# Antibody Fv variants against a Bradyrhizobium DUF6894 domain-containing protein

Target sequence: MPRFYFDLRDGDKLAVDEEGLELPDIGAVQAEAAISLADMARDAVHSTPLVRNGHRMAIEVRDDAGPVMQVRFSFEVETRKH

Starting design, with VH and VL each numbered sequentially: VH: QVQLQESGPGLVAPSQSLSITCTVSGFSFTDYTFNWVRQPPGKGLEWLGMILRDGPRSYNSALKSRLSISKDNSKSQVFLKMNSLHTDDTARYYCARERYLIMDYWGQGTTLTVSS VL: DIVLTQSPASLSASVGETVTITCRASGNIYGNLAWYQQKQGKSPQLLVYSASNLADGVPSRFSGSGSGTQYSLKINSLQPEDFGSYYCQHYDLISSTFGGGTKLEIK

Modelled complex:
């Protein structure tokens, strides 16, 4: 199976994946990245007092030939007062 | 009942490699992120790294070149490997379950002594 | 990288006293801070997360507070079982760091 590398982004921080995961195709890669990012975002909401407006999270996927895809999440809150 | 149990070699010579296993029971293993933390004798806690529930990993940048975390979902096990051991690596090694970014359950830890 | 500085490094107090332990971050951590208790010879246990939320089963005499770079753990009416070490932790999505610890000794 091809090997893909899943770099984790939290704002300006990047955890570079040097080990990777073997996955059969691009559909599996997209599912892995999207599910992991969704779980990270959900966990952030539960355990941080407020996710900072404009805070960006991503999973940046590479293979041996270079970049493959990015899955991104950004949090934007619009507060309406009365 | 939530349980995490670390097991390792106990005593290892310098320059060798370490492999520690965390065996988990009492909850759905694949629903959680796991962390490794160590504590040298008489000193504080040092985060080593984590493996997300879906497999991606992140490491303490100062130790990253020597660390590898992996897991086996079928056995409910998390593994810590560390190469090029020094006497400074003498510590108690813990695995911890992470829920919502925080470590809510910890194993008892296993002691590693690195000695010539 | 965030550095956490705990103070004091050690503290002695009597049963029934109120104590405060502090944790200072090198930059804003937006309340992403936890506190752990470690009794001698035991594993750490979570006390507080999100700066001020008590973990399940933690006595109400424990409280966390703070924002920005300044955080505190307060223990009201100390009990003999509160003796041990206390660690603050900053966490984000991909990393974690611990303060140096505070050893609490009961007189």
């Amino acid at each position: 199976m091809p090997r893909f590398y899943f770099d984790l982004r939290d704002g300006d921080k990047l955890a570079v994946d040097e080990e990777g995961l073997e996955l059969p195709d691009i559909g599996a890669v997209q599912a892995e990245a999207a599910i992991s990012l969704a779980d990270m975002a959900r966990d952030a909401v539960h355990s941080t007092p407020l996710v900072r407006n404009g805070h960006r999270m991503a999973i940046e996927v590479r293979d041996d030939a270079g970049p493959v895809m990015q899955v991104r999440f950004s949090f934007e809150v619009e507060t309406r007062k009365h | 009942q939530v349980q995490l149990q670390e097991s390792g070699p106990g005593l290892v010579a310098p320059s060798q490699s370490l492999s520690i296993t965390c065996t988990v029971s009492g909850f759905s293993f694949t629903d959680y992120t796991f962390n490794w933390v160590r504590q040298p004798p008489g000193k504080g806690l040092e985060w080593l790294g984590m493996i997300l529930r879906d497999g991606p990993r992140s490491y303490n940048s100062a130790l990253k070149s020597r660390l590898s975390i992996s897991k086996d979902n079928s056995k409910s096990q998390v593994f810590l490997k560390m190469n090029s051991l020094h006497t400074d690596d003498t510590a108690r090694y813990y695995c911890a379950r992470e829920r919502y970014l925080i470590m809510d359950y910890w194993g008892q830890g296993t002691t590693l002594t690195v000695s010539s | 990288d965030i550095v956490l500085t705990q103070s004091p490094a050690s503290l002695s107090a009597s049963v029934g006293e109120t104590v405060t332990i502090t944790c200072r971050a090198s930059g804003n951590i937006y309340g992403n801070l936890a506190w752990y208790q470690q009794k001698q010879g035991k594993s750490p246990q979570l006390l507080v997360y999100s700066a001020s939320n008590l973990a399940d089963g933690v006595p109400s005499r424990f409280s966390g507070s703070g924002s920005g770079t300044q955080y505190s753990l307060k223990i009201n009416s100390l009990q003999p079982e509160d003796f041990g070490s206390y660690y603050c932790q900053h966490y984000d999505l991909i990393s974690s760091t611990f303060g140096g610890g505070t050893k609490l000794e009961i007189k």

All structures and outcomes below came from prediction rather than experiment.

## 1. VH S58D, Y100F and L101M

With VH S58D in CDR-H2 and Y100F and L101M in CDR-H3, the variant ranked far lower than the starting design, which remained the working design. VH S58 had grazed target A15, Y100 had rested against target D43 and H46, and L101 against target D43 and A44. The variant could not be placed reliably on the target, so its contacts offered no explanation.

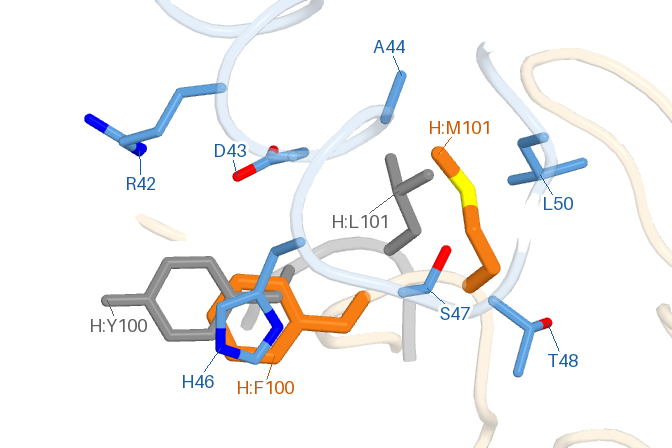
VH Y100F and L101M near target D43, A44, H46 and S47, with old side chains in gray, new ones in orange and target residues in blue. The close-ups each come from a single predicted structure, whose polar contacts are dashed; the text follows the consensus of the predictions, so the two can differ.

## 2. VH R57L with VL S50R and D92Y

Combining VH R57L (CDR-H2), VL S50R (CDR-L2) and VL D92Y (CDR-L3) also gave a far lower rank, and the starting design was kept. VH R57 and VL D92 had formed salt bridges with target E19 and K13, respectively, while VL S50 had hydrogen-bonded to the target S47 backbone. Removing these charge pairs may have been costly, but no dependable binding arrangement emerged to show it.

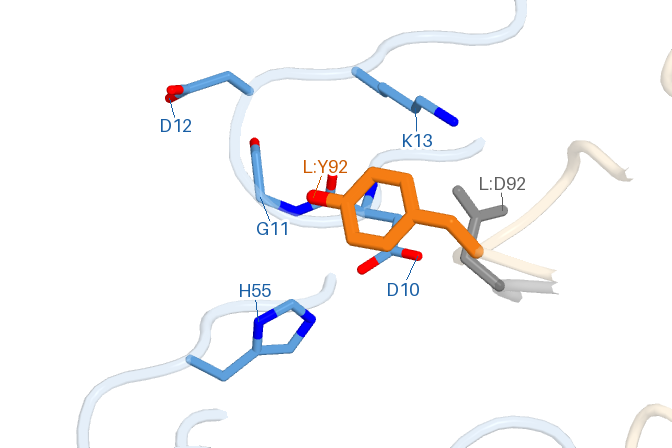
VL D92Y, laid onto the earlier design's pose, near target D10 and K13.

## 3. VH D54Y and Y100H

The variant carrying VH D54Y and Y100H ranked higher and became the working design. In CDR-H2, D54 had hydrogen-bonded to target S36 but sat close to acidic target E32 and D39. Tyrosine removed that charge and lay against target F6, S36 and M40. VH H100 retained the contact with target H46 and the backbone hydrogen bond to target S47. Relief of repulsion was a plausible explanation, although neither replacement was tested alone.

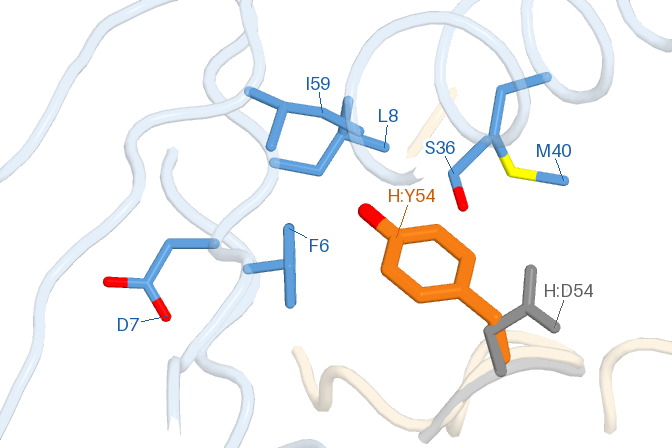
VH D54Y near target F6, S36 and M40, with the old binder laid onto the new pose.

## 4. VH L52M and VL S50A

VH L52M in CDR-H2, together with VL S50A, ranked lower than the working design and was not retained. Methionine extended the contact from target L8 to target M40 as well. Alanine still met target P49 but lacked a hydroxyl to bond with the target S47 backbone. That loss may have outweighed the added hydrophobic contact.

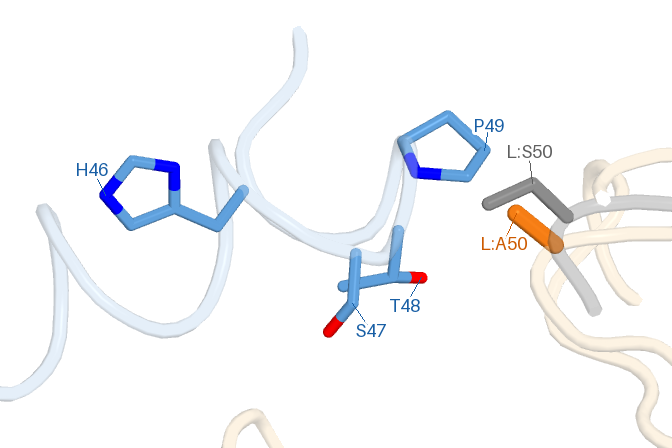
VL S50A beside target S47 and P49.

## 5. VH R57Y and I102V

The rank fell far lower with VH R57Y and I102V, leaving the working design unchanged. Tyrosine preserved the main-chain hydrogen bond to target V16 but could not reproduce the arginine's salt bridges to target E18 and E19. In CDR-H3, residue 102 only brushed target S47 as either isoleucine or valine, making the lost positive charge the likelier cause.

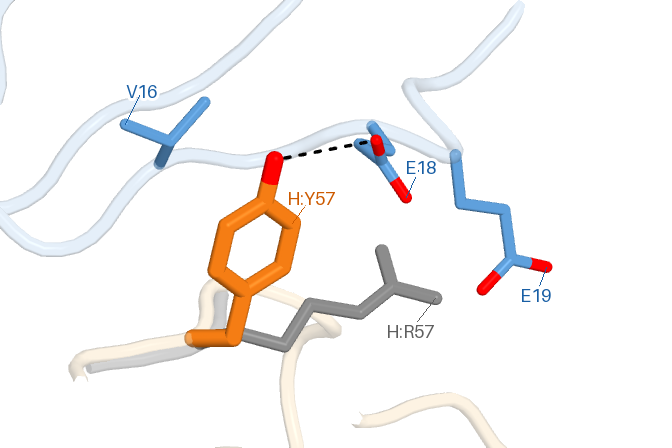
VH R57Y beside target V16, E18 and E19.

## 6. VH Y54D and H100Y with VL D92T

Restoring the original VH through Y54D and H100Y, while adding VL D92T, produced a variant that ranked far lower and was set aside. VH D54 regained its hydrogen bond to target S36 but again faced acidic target E32, and Y100 returned to target D43. VL T92 gave up the salt bridge to target K13. The result was consistent with a penalty for acid at VH 54, though the replacements could not be separated.

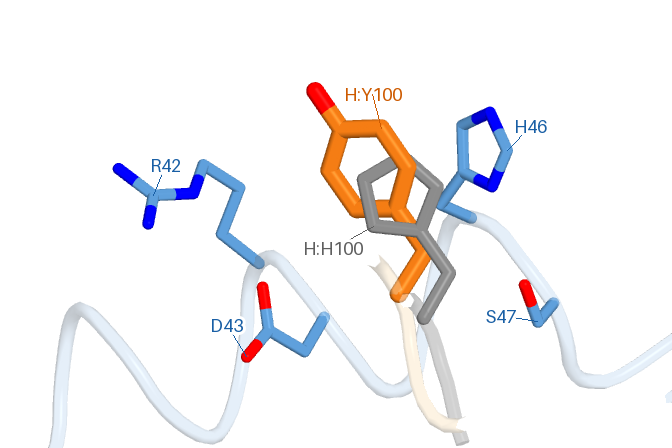
VH H100Y near target D43, H46 and S47.

## 7. VH R53G and Y54T

Adjacent CDR-H2 replacements, VH R53G and Y54T, ranked lower and were dropped. Glycine lost the arginine's hydrogen bond to the target D39 backbone and made no lasting contact. Threonine touched target I35 and hydrogen-bonded to target S36, but no longer reached F6 or M40. The binder shifted, and VH R57 lost its main-chain bond to target V16, suggesting that the changes had unsettled the loop.

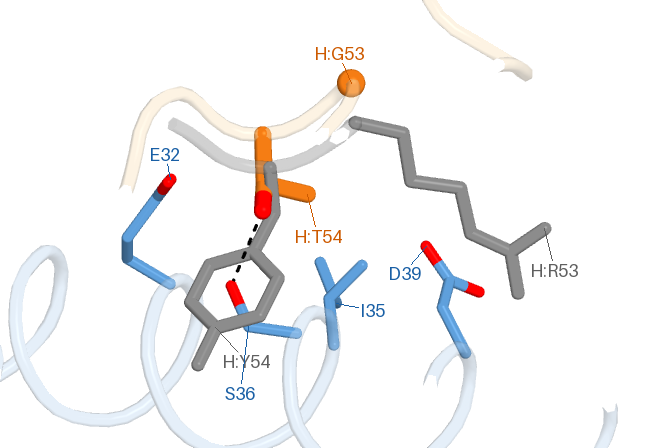
VH R53G and Y54T near target I35, S36 and D39, with the old binder laid onto the new pose.

## 8. VH L52W and VL N32S

Pairing VH L52W with VL N32S in CDR-L1 led to a lower rank, so the working design stood. Tryptophan spread across target L8, S36 and M40, but VH Y54 lost its contact with target M40 and VH R53 its bond to the target D39 backbone. The large ring may have crowded its neighbors. Like the asparagine before it, VL S32 only skimmed target T48 and P49.

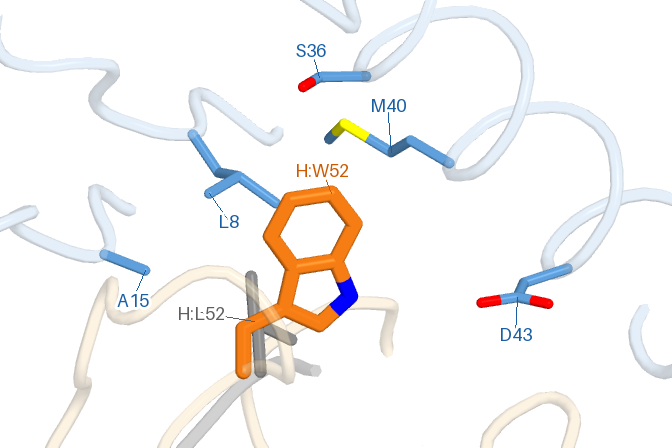
VH L52W near target L8, S36 and M40.

## 9. VH Y54N and VL Y91Q

A variant with VH Y54N and VL Y91Q ranked lower and was not carried forward. Asparagine hydrogen-bonded to target S36 and still met M40, although it left F6. In CDR-L3, Y91 had leaned on target S47 and hydrogen-bonded to its backbone, whereas glutamine made no consistent contact. The weaker hold on that target loop may have accounted for the decline.

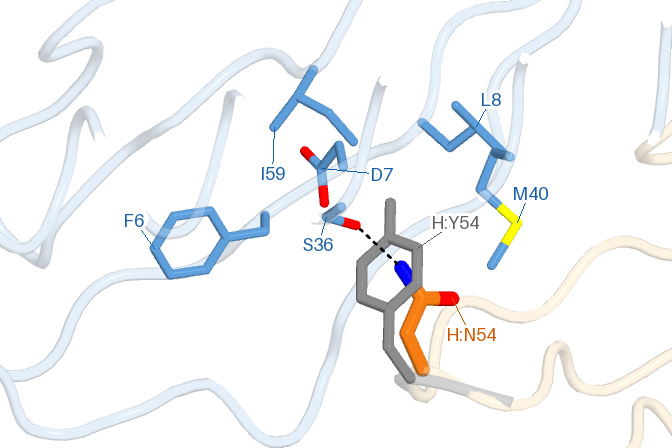
VH Y54N near target F6, S36 and M40.

## 10. VH Y54P and VL S95R

VH Y54P and VL S95R together ranked lower, and neither was kept. Of the tyrosine's partners, proline retained only target M40, and it could also have constrained the CDR-H2 backbone. In CDR-L3, arginine stayed against target K13 but lost the serine's hydrogen bond to it. A positive side chain was probably a poor neighbor for that lysine.

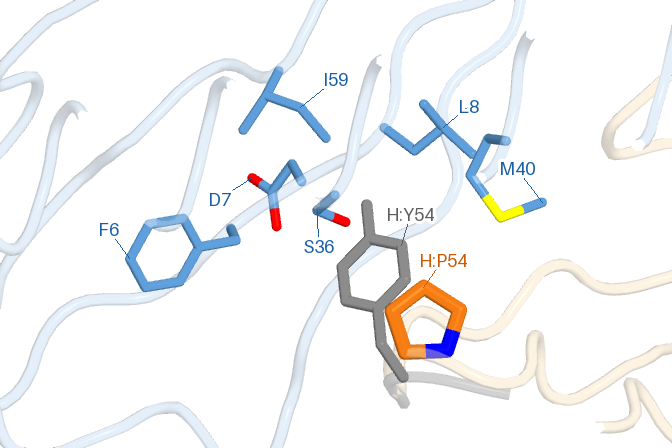
VH Y54P near target F6, S36 and M40.

## 11. VH Y54W with VL Y91H and I94Y

Introducing VH Y54W, VL Y91H and VL I94Y gave a lower rank, and the working design again stayed in place. Tryptophan added contact with target I59 and a hydrogen bond to the target F6 backbone, but VL H91 lost hold of target S47. In CDR-L3, Y94 hydrogen-bonded to target D10 while abandoning the isoleucine's contacts with target L14 and A15. The binder moved, and the VL losses may have offset the VH gains.

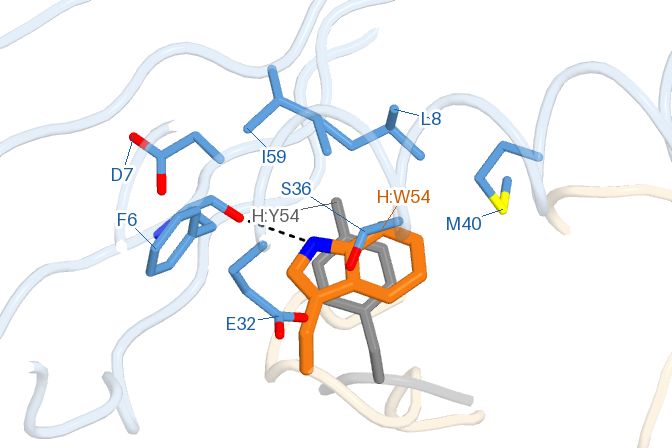
VH Y54W near target F6, S36, M40 and I59, among other residues.

## 12. VL N32D and D92T

With VL N32D and D92T, the variant ranked higher and replaced the working design. Where asparagine had made only glancing contact, D32 formed a salt bridge with target R52 and hydrogen bonds with target T48 and N53. VL T92 removed a negative charge near target D10. Its former salt bridge to target K13 was lost, but framework residue VL D1 now paired with that lysine. Together, the replacements appeared to match the target's charges better.

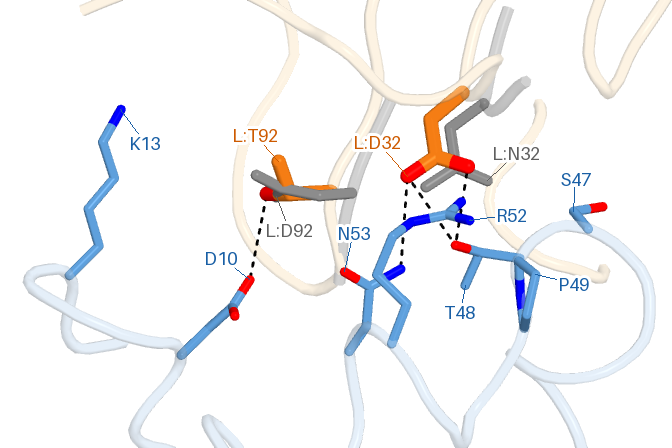
VL N32D and D92T near target D10, K13, T48, R52 and N53.

## 13. VH R57E and VL Y30W

VH R57E combined with VL Y30W in CDR-L1 ranked far lower than the new working design and was discarded. Glutamate kept the main-chain bond to target V16, but lost the salt bridge to target E19 and brought a negative charge close to E18. VL W30 contacted target L50 and R52 without the earlier backbone hydrogen bond to R52. Charge reversal seemed the most likely source of the drop.

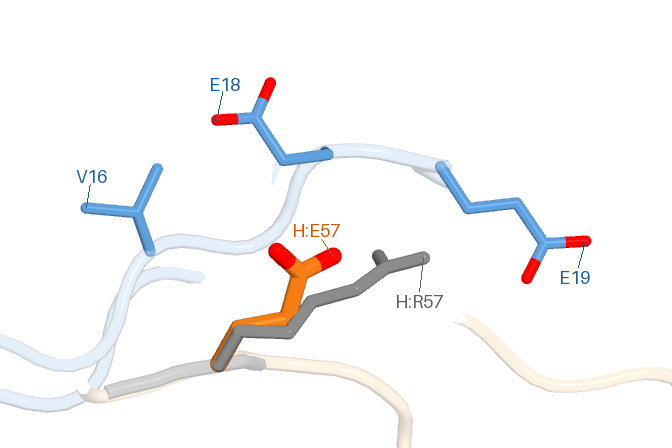
VH R57E beside target V16, E18 and E19.

## 14. VL L93I and I94N

The CDR-L3 replacements VL L93I and I94N ranked far lower and were not adopted. I93 reached target L8 and M40 but lost the backbone hydrogen bond to target D10. The original I94 had covered target strand residues L8, D10, K13, L14 and A15. Asparagine covered less of this surface and instead hydrogen-bonded to the target L8 and K13 backbone. Those polar bonds apparently did not make up for the losses.

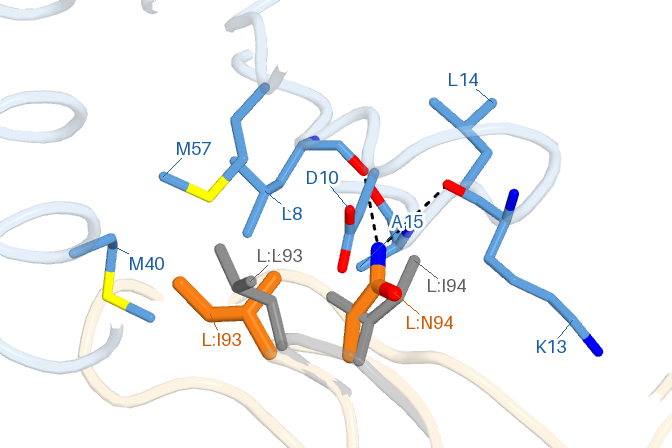
VL L93I and I94N near target L8, D10, K13, L14, A15 and M40.

## 15. VH R57Y and VL Y49Q

VH R57Y, this time with the framework replacement VL Y49Q, again ranked far lower, and the working design was retained. VH Y57 kept only the main-chain bond to target V16, losing contact with E18 and E19. VL Y49 had been marginal at target H46 and S47, and glutamine made no stable contact. A similar decline with a different partner replacement strengthened the case for arginine at VH 57.

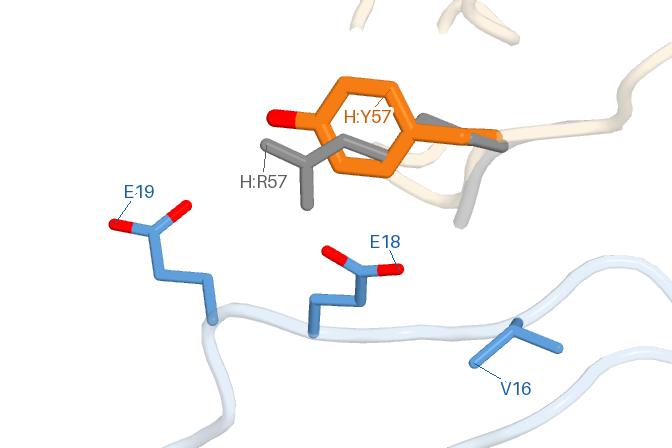
VH R57Y near target V16, E18 and E19.

## 16. VH L52A, Y54N and I102L

The variant with VH L52A, Y54N and I102L ranked higher and became the working design. A52 and N54 only grazed the target, giving up close contacts with its L8, S36, M40 and I59, while L102 remained peripheral at target S47. Meanwhile, VH P56 settled against target L8, VH L101 against target D43 and VL L93 against target M40. Smaller side chains may have let these neighbors seat better, but the contacts did not clearly explain the gain. Y54N had also appeared in the lower-ranked variant 9, so its effect alone remained unknown.

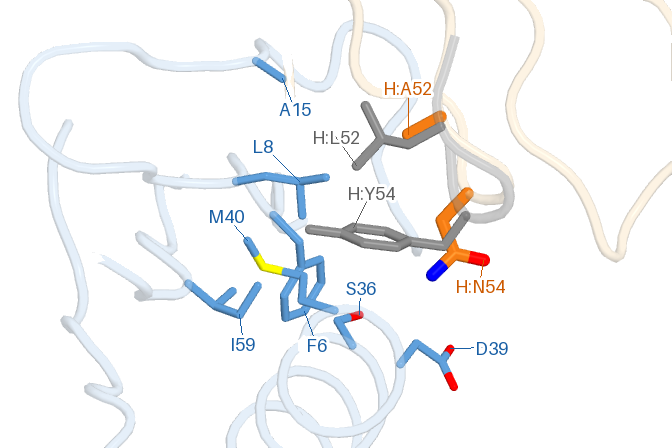
VH L52A and Y54N near target L8, S36, D39 and M40.

## Final design and what the predictions favored

Variant 16 was the best overall, ranking far higher than the starting design with a confidently predicted interface. It differed from the start by VH L52A, D54N, Y100H and I102L and VL N32D and D92T.

Final sequence: VH: QVQLQESGPGLVAPSQSLSITCTVSGFSFTDYTFNWVRQPPGKGLEWLGMIARNGPRSYNSALKSRLSISKDNSKSQVFLKMNSLHTDDTARYYCARERHLLMDYWGQGTTLTVSS VL: DIVLTQSPASLSASVGETVTITCRASGNIYGDLAWYQQKQGKSPQLLVYSASNLADGVPSRFSGSGSGTQYSLKINSLQPEDFGSYYCQHYTLISSTFGGGTKLEIK

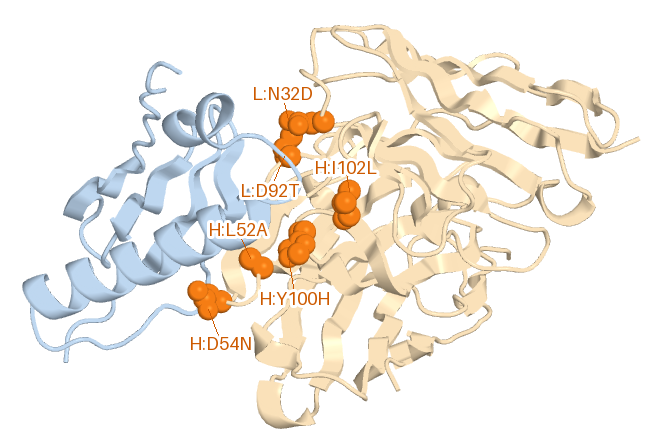
The whole final complex, with the target in pale blue, the binder in pale orange and side chains that differ from the start as orange spheres.

Because replacements were always combined, preferences at single positions remained inferences. The predictions favored complementary charges: arginine at VH 57 for target E18 and E19, and aspartate at VL 32 for target R52, with hydrogen bonds to T48 and N53. VH R53 paired with target D43 and VL D1 with target K13, while neutral VL T92 hydrogen-bonded to target D10.

Aliphatic side chains carried much of the packing, with VL L93, VL I94 and VH P56 covering the target strands around L8, A15 and M57, and VL L93 and VH L101 meeting the helix at M40, D43 and A44. The target loop around S47 was held by hydrogen bonds from VL S50, VL Y91 and the backbone of VH H100.

At VH 52 and 54, the best design used small, uncharged residues, and extra bulk did not yield a higher rank. The predictions argued against acid at VH 54, loss of the positive charge at VH 57, a polar or bulky residue at VL 94, a positive one at VL 95, and replacements that released the target S47 backbone.